The target was a DUF4406 domain-containing protein from an uncultured Selenomonas species, or possibly one domain of it. The site was a helical face and the loops beside it, approached by a 91-residue helical minibinder.

Target: MKKYYLSHPYTGNETENIASARRKKVMIQASCTDALVINPLDFFLGIDEVLTHAEVMEKAIFLLKDCDAMILCAGWQDSKGCQEEDVYAKENGIGVIPFSKWDMGACS

Starting binder: DVFRVFKRPFDELRLDVRRLLRKLKRHKDHDDFHHVLHHAVRPKLRYLADFAARARKSGDEREFIRVFFETYEEIEDKIRPIRKELEKLLQ

Predicted complex (target, then binder):
Amino acid sequence: MKKYYLSHPYTGNETENIASARRKKVMIQASCTDALVINPLDFFLGIDEVLTHAEVMEKAIFLLKDCDAMILCAGWQDSKGCQEEDVYAKENGIGVIPFSKWDMGACS
Amino acid sequence: DVFRVFKRPFDELRLDVRRLLRKLKRHKDHDDFHHVLHHAVRPKLRYLADFAARARKSGDEREFIRVFFETYEEIEDKIRPIRKELEKLLQ
Repeated sequence: MKKYYLSHPYTGNETENIASARRKKVMIQASCTDALVINPLDFFLGIDEVLTHAEVMEKAIFLLKDCDAMILCAGWQDSKGCQEEDVYAKENGIGVIPFSKWDMGACS
Repeated sequence: DVFRVFKRPFDELRLDVRRLLRKLKRHKDHDDFHHVLHHAVRPKLRYLADFAARARKSGDEREFIRVFFETYEEIEDKIRPIRKELEKLLQ
């Protein structure tokens, strides 16, 4: 069973971004029952108010490093968190799949 | 049934576009936003709805998923900056 990390913007439109990330997780899981999609926004809600950006990203990278691939969502170009996740994934051989190019073949 | 799961994300996206259009009624200065929503976004929503109906009939789940994911994000990319600016104006 593969693990996919969902890299989704958060800061600036938090309520819409949380809802969007949850919808995108459902869309991927429905298209790929043979995988687990990890949405870090569900893990970090609330604690981002008591941690610095760097501390949140350290925990996000801890999740990402053990994933088989990262799914990179729309808006990432304007998201410091998504950009940092993208750099880490590319430097560490974790495949990066744009959400817009998600394909059922990725599940096999 | 994969087609049924995608109805809710589609409906929510369509409602988001309708909310943006309602907010824009009060802001004549944004002809570019009106143009994008009416001439790029709404046609893509219609295309996606029509495509989903055809894919459901043919049972072509793989092509449906590919087109849905691509078109969904194209729409989000177009509405994201509009939503951001309108939230600034309304605060």

All structures and binding effects here were computed, so however plausible, they remain unmeasured. Each mutant was built on and compared with the best design so far, called the reference. Mutations always refer to the binder.

F69I changed a helix 3 phenylalanine that lay against target M27, I28, F99 and W102. The model expected binding to rise, and this became the reference. I69 kept M27, F99 and W102, gave up I28 and reached target S100. A smaller branched side chain may have fitted this hydrophobic patch more comfortably, although binder Y72 and E73 lost some contacts.

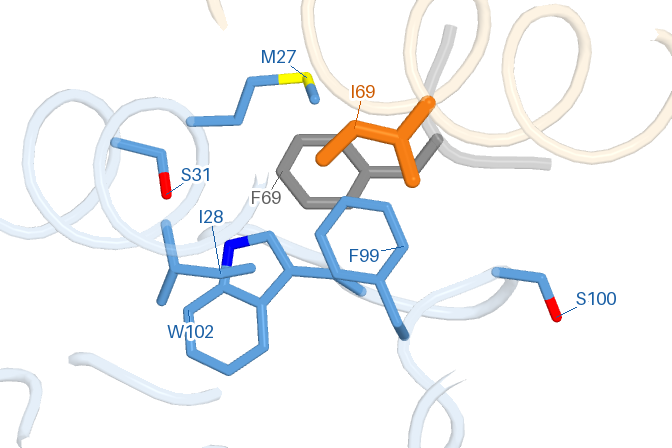
F69I among target M27, I28, F99, S100 and W102, with the old side chain gray, the new one orange and the target blue. Dashes in these pictures mark polar contacts in a single prediction; the text follows the consensus of the predictions, so the two can differ.

In V41I/R46D/E87R, only E87 had a steady partner, hydrogen bonding to target N13. This mutant was predicted to bind about as well as the reference, which stayed. R87 kept that bond and added a salt bridge to target E16, with no net benefit, perhaps because exposed ion pairs compete with water.

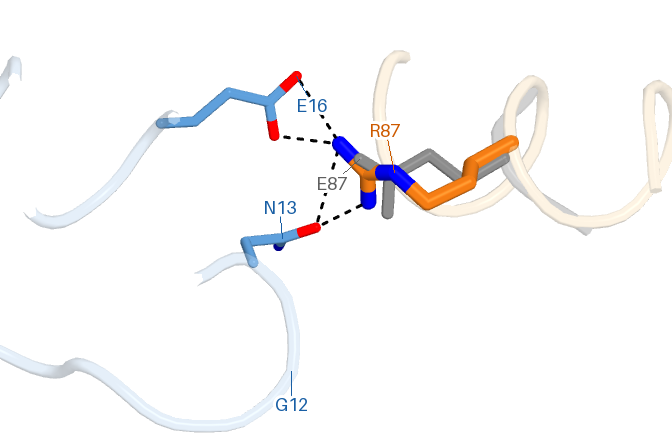
E87R beside target G12, N13 and E16.

H38D/E76D/D77M changed H38, away from the interface, and E76 and D77, which only grazed target R23 and A74 respectively. The prediction showed greatly improved binding, and all three mutations were carried forward. D76 formed a salt bridge with target K24, and M77 rested on A74. Binder Y72 regained K24, and E73 regained A74. A better-placed carboxylate and a nonpolar neighbor for alanine probably helped, but their shares could not be separated.

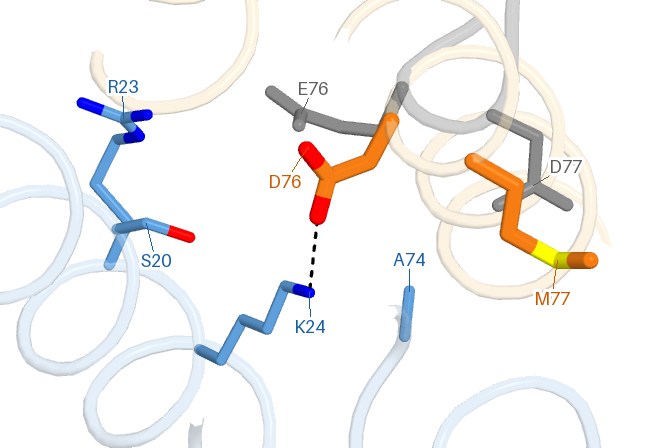
E76D and D77M with target S20, R23, K24 and A74.

E12D/F64A/E73D involved E12, paired with target R23, and F64, which had no steady target contact. E73 formed a salt bridge with target K24, hydrogen bonded to the A74 backbone and lay against A74, F99 and S100. The computed binding was far worse, so the mutant was dropped. D12 kept its salt bridge, but D73 held only F99 and S100. Aspartate was probably too short there, though F64A might also have loosened the binder's fold.

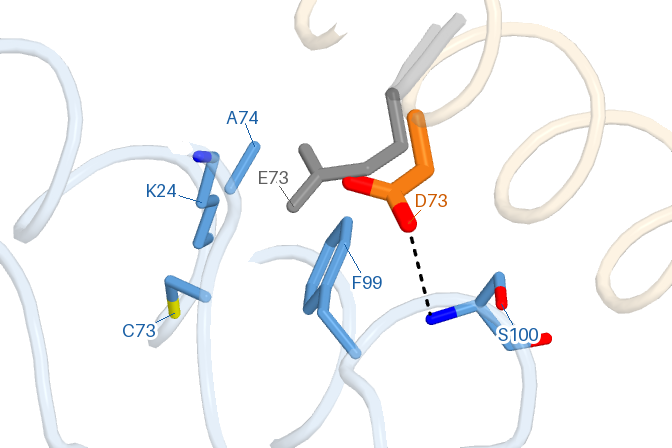
E73D with target K24, A74, F99 and S100.

A49G removed a methyl group in helix 2 that had no lasting contact with the target. The predicted strength of binding persisted, and the reference stood. G49 likewise stayed clear of the interface.

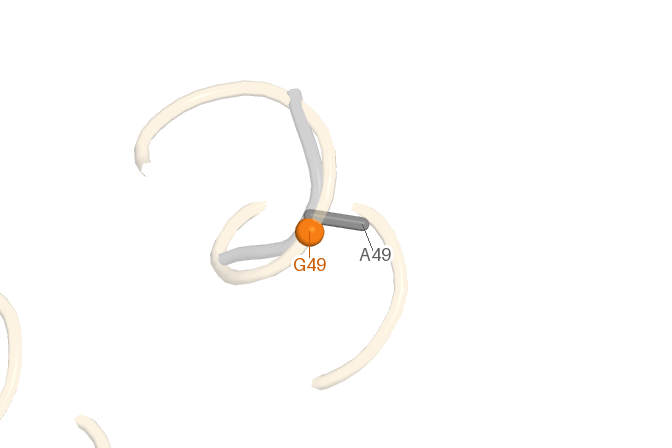
A49G, with no target residue close enough to be drawn.

P9V/A53K replaced binder P9, which sat against target R23 and M27, and the noncontacting A53. The model expected binding to hold, so neither was kept. V9 touched the same residues, suggesting that another compact nonpolar side chain could do the job. A few contacts gained elsewhere made no evident difference.

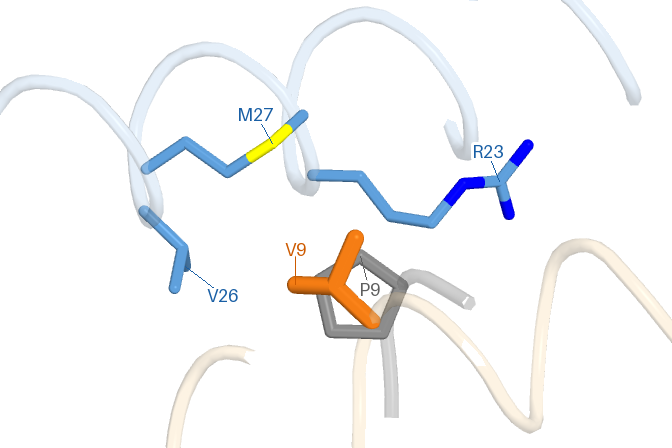
P9V beside target R23, V26 and M27.

E70K reversed a charge that just brushed target S100. This mutant was expected to bind much like the reference and was set aside. K70 was equally peripheral, which probably explained the indifference to charge.

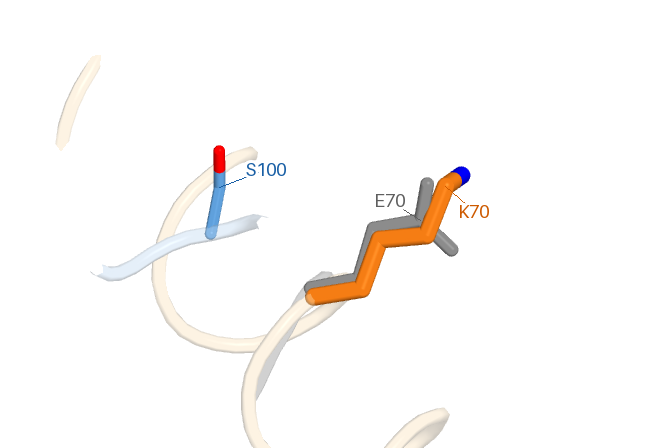
E70K near target S100.

I65V/E87K altered I65, nestled against target S31 and M104, and E87, now close to the like charge of target E16. The prediction showed improved binding, making this the new reference. V65 retained both partners, while K87 lay against target G12 and hydrogen bonded to its backbone. Relief of repulsion might have helped, but the earlier mutant containing E87R had gained nothing, so a better fit of valine was also possible.

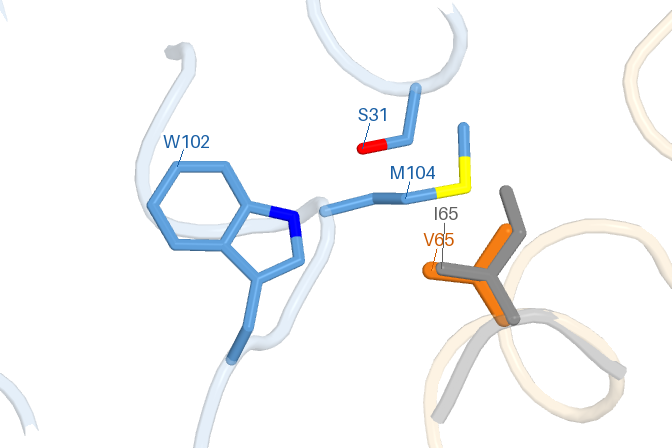
I65V with target S31, W102 and M104.

E61D/E70Y changed two fringe residues, E61 skimming target M104 and E70 skimming S100 and K101. Modelled binding was about the same, and the reference remained. D61 settled against M104 and Y70 against S100, but this extra packing at the rim apparently added little.

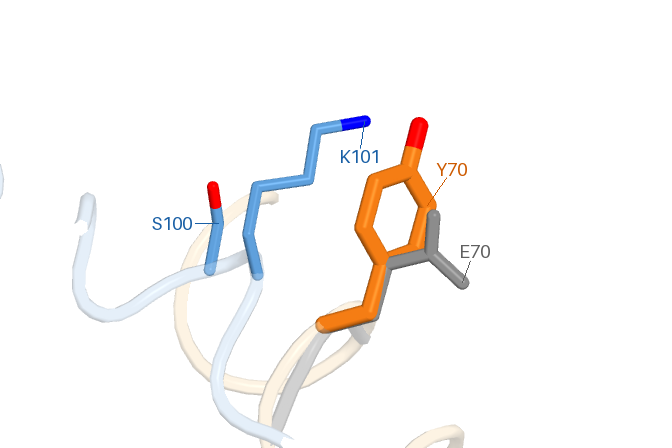
E70Y beside target S100 and K101.

E12L/Y72R/R80Y replaced three interface residues. E12 paired with target R23, while Y72 hydrogen bonded to R23 and lay across K24 and M27. R80 hydrogen bonded to target N17 and leaned on A74. Predicted binding strength shrank sharply, and the mutant was discarded. No reliable complex emerged. Removing an acid and adding a positive charge near R23 and K24 seemed unfavorable, but no single mutation could be blamed.

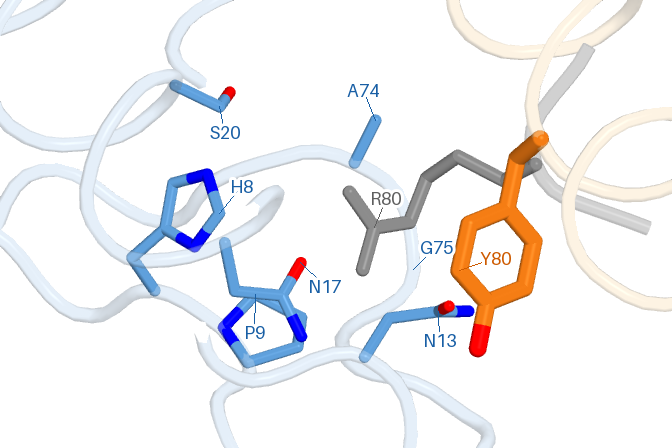
R80Y with target N13, N17, S20 and A74 among its neighbors.

A49S/R56I/R83L combined two positions outside the interface with R83, which rested on target N13 and E16. The model expected binding to fall steeply, so the reference stayed. The binder could not be placed with confidence. Leucine may have suited that polar, acidic patch poorly, though effects of the helix 2 mutations on the fold remained possible.

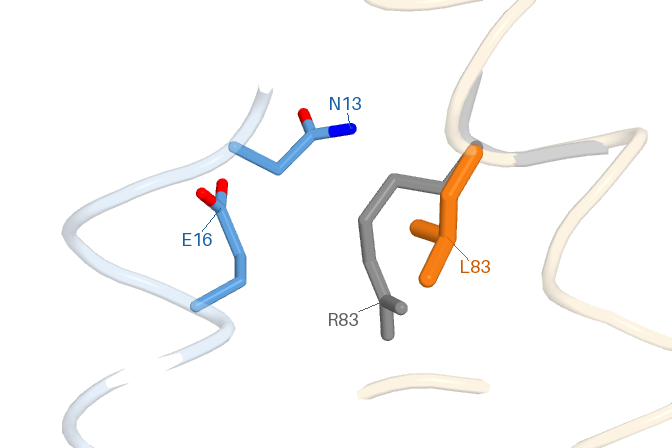
R83L laid onto the reference pose, beside target N13 and E16.

K87T removed the lysine that touched target G12 and bonded to its backbone. The mutant was predicted to bind about as avidly as the reference, and K87 was retained. T87 hydrogen bonded to target N13 instead, so the G12 contact appeared dispensable.

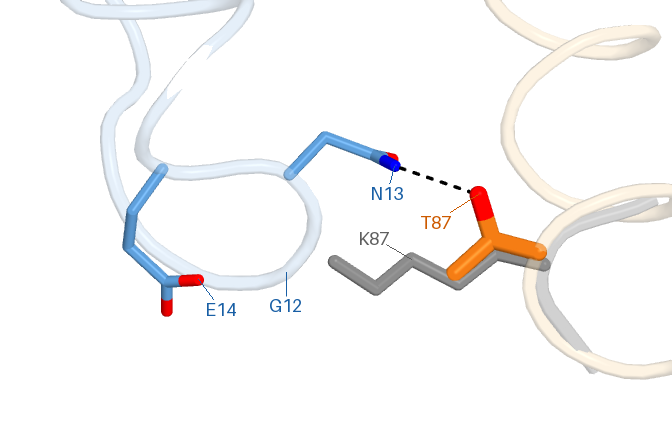
K87T with target G12, N13 and E14.

R66K/F68E/E73M changed R66, at the edge of target W102 and D103, F68, which covered target M27, and E73, the partner of target K24 and the A74 backbone. The prediction showed severely reduced binding, and nothing was kept. Without a trustworthy pose, I could only infer that a charge against M27, the loss of E73's carboxylate, or both were costly.

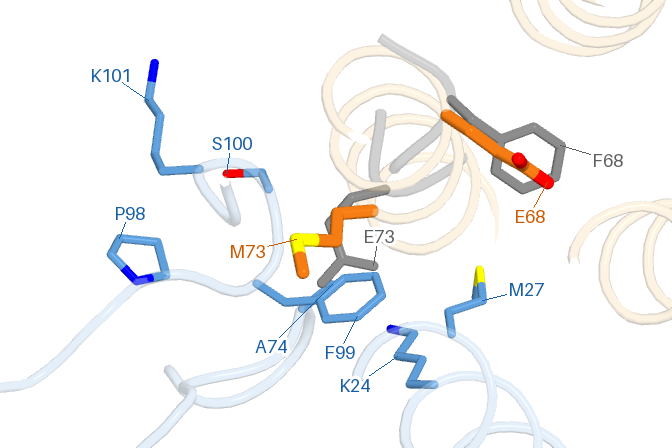
E73M and F68E laid onto the reference pose, with target K24, M27, A74, F99 and S100.

R80E reversed the charge of the residue that hydrogen bonded to target N17 and leaned on A74. On its own, it made the computed binding far worse and was rejected. E80 bonded to target N13 instead. Binder D16 also lost its salt bridge to target R23, Y72 left K24, and R83 left N13. Arginine's reach and hydrogen bond donors probably helped seat the wider interface.

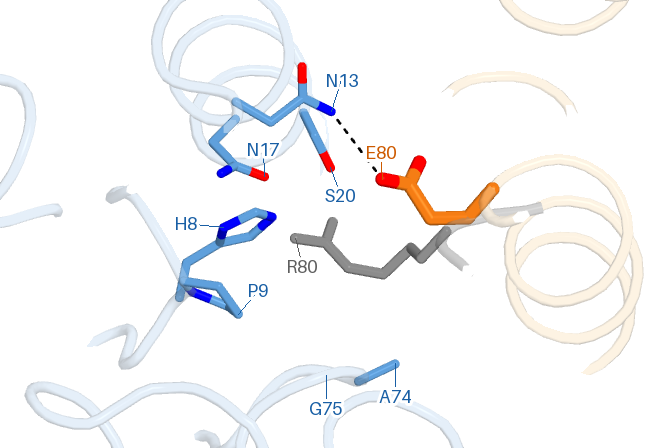
R80E with target N13, N17, S20 and A74 among its neighbors.

E61A/R66M/E73D changed E61 and R66, marginal contacts of target M104 and of W102 and D103, along with the well-connected E73. Predicted binding strength shrank, and the reference stood. A61 touched M104 and M66 remained marginal. D73 again missed target K24 and A74, and binder M77 also came off A74, consistent with position 73 needing glutamate's length.

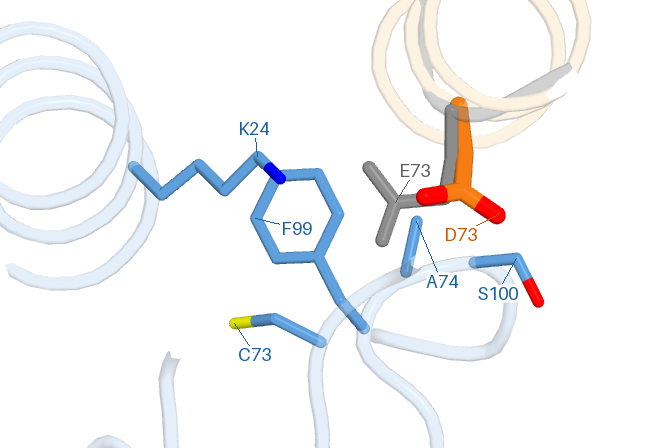
E73D with target K24, A74, F99 and S100.

P9I/E73M replaced binder P9, against target R23 and M27, and E73, bonded to target K24 and A74. The model expected a large fall in binding, so the mutant was dropped. M73 still touched target F99 and S100 but made neither polar bond. I9 contacted target V26 and M27, and binder E12 and D16 both lost their salt bridges to R23. Either disruption could have explained the result.

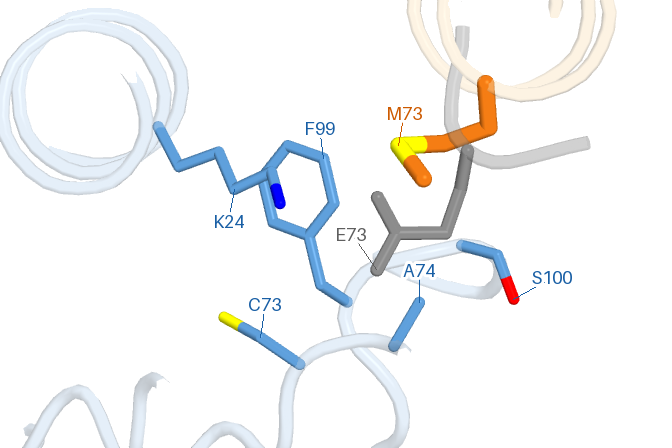
E73M with target K24, A74, F99 and S100.

F6M/E61K/R62K changed F6, on target M27, E61, grazing target M104, and R62, which lay on M104 and paired with target D103. This mutant was predicted to bind far less avidly and was not kept. M6 still touched M27, but binder I69 no longer did. K62 kept M104 without the salt bridge. Poorer coverage of M27 and the missing ion pair were both plausible causes.

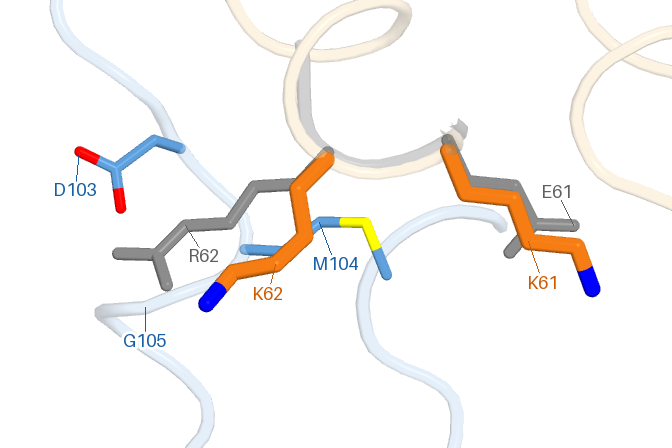
R62K and E61K beside target D103, M104 and G105.

E12D/V65A/E73W altered the partner of target R23, the valine on target S31 and M104, and the glutamate bonded to target K24 and A74. The prediction showed drastically reduced binding, leaving the reference unchanged. No dependable pose was found. Tryptophan could not supply the salt bridge and may have been too bulky, while alanine may have left a gap.

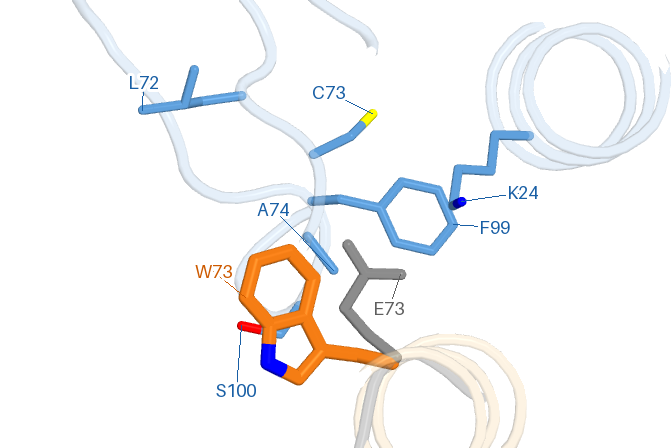
E73W with target K24, A74, F99 and S100 among its neighbors.

The best design overall was therefore H38D/I65V/F69I/E76D/D77M/E87K, with a confidently modelled interface and far better predicted binding than the start.

Final binder: DVFRVFKRPFDELRLDVRRLLRKLKRHKDHDDFHHVLDHAVRPKLRYLADFAARARKSGDEREFVRVFIETYEEIDMKIRPIRKELKKLLQ

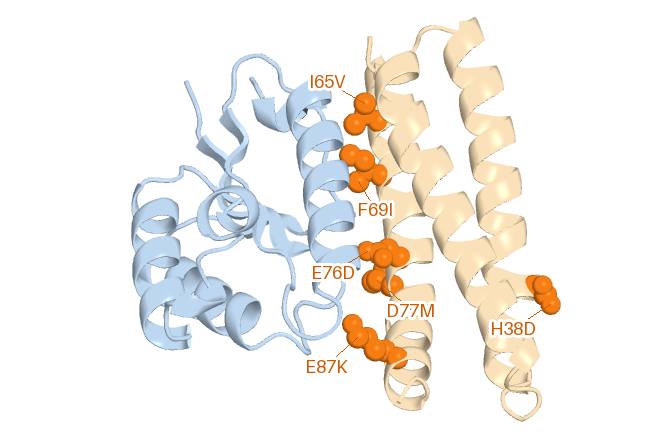
The final complex, with the target pale blue, the binder pale orange and the side chains differing from the start as orange spheres.

The predictions favored a nonpolar core over target M27, F99, W102 and M104, supplied by binder F6, V65, F68, I69 and Y72, with isoleucine preferred to phenylalanine at 69. Beside it, target R23 and K24 were best met by acids: binder E12 and D16 for R23, and E73 and D76 for K24. Binder M77 covered target A74, and the long, basic R62, R80 and R83 reached target D103, N17 and E16 respectively. Binder positions 70 and 87 tolerated varied side chains.

The clearest thing to avoid was an acid at binder position 80. Every mutant that shortened E73 or removed its charge also fared worse in the predictions, although each carried other mutations. With the same caveat, the predictions argued against charged residues at binder 68 and 72, and against giving up R62 or R83.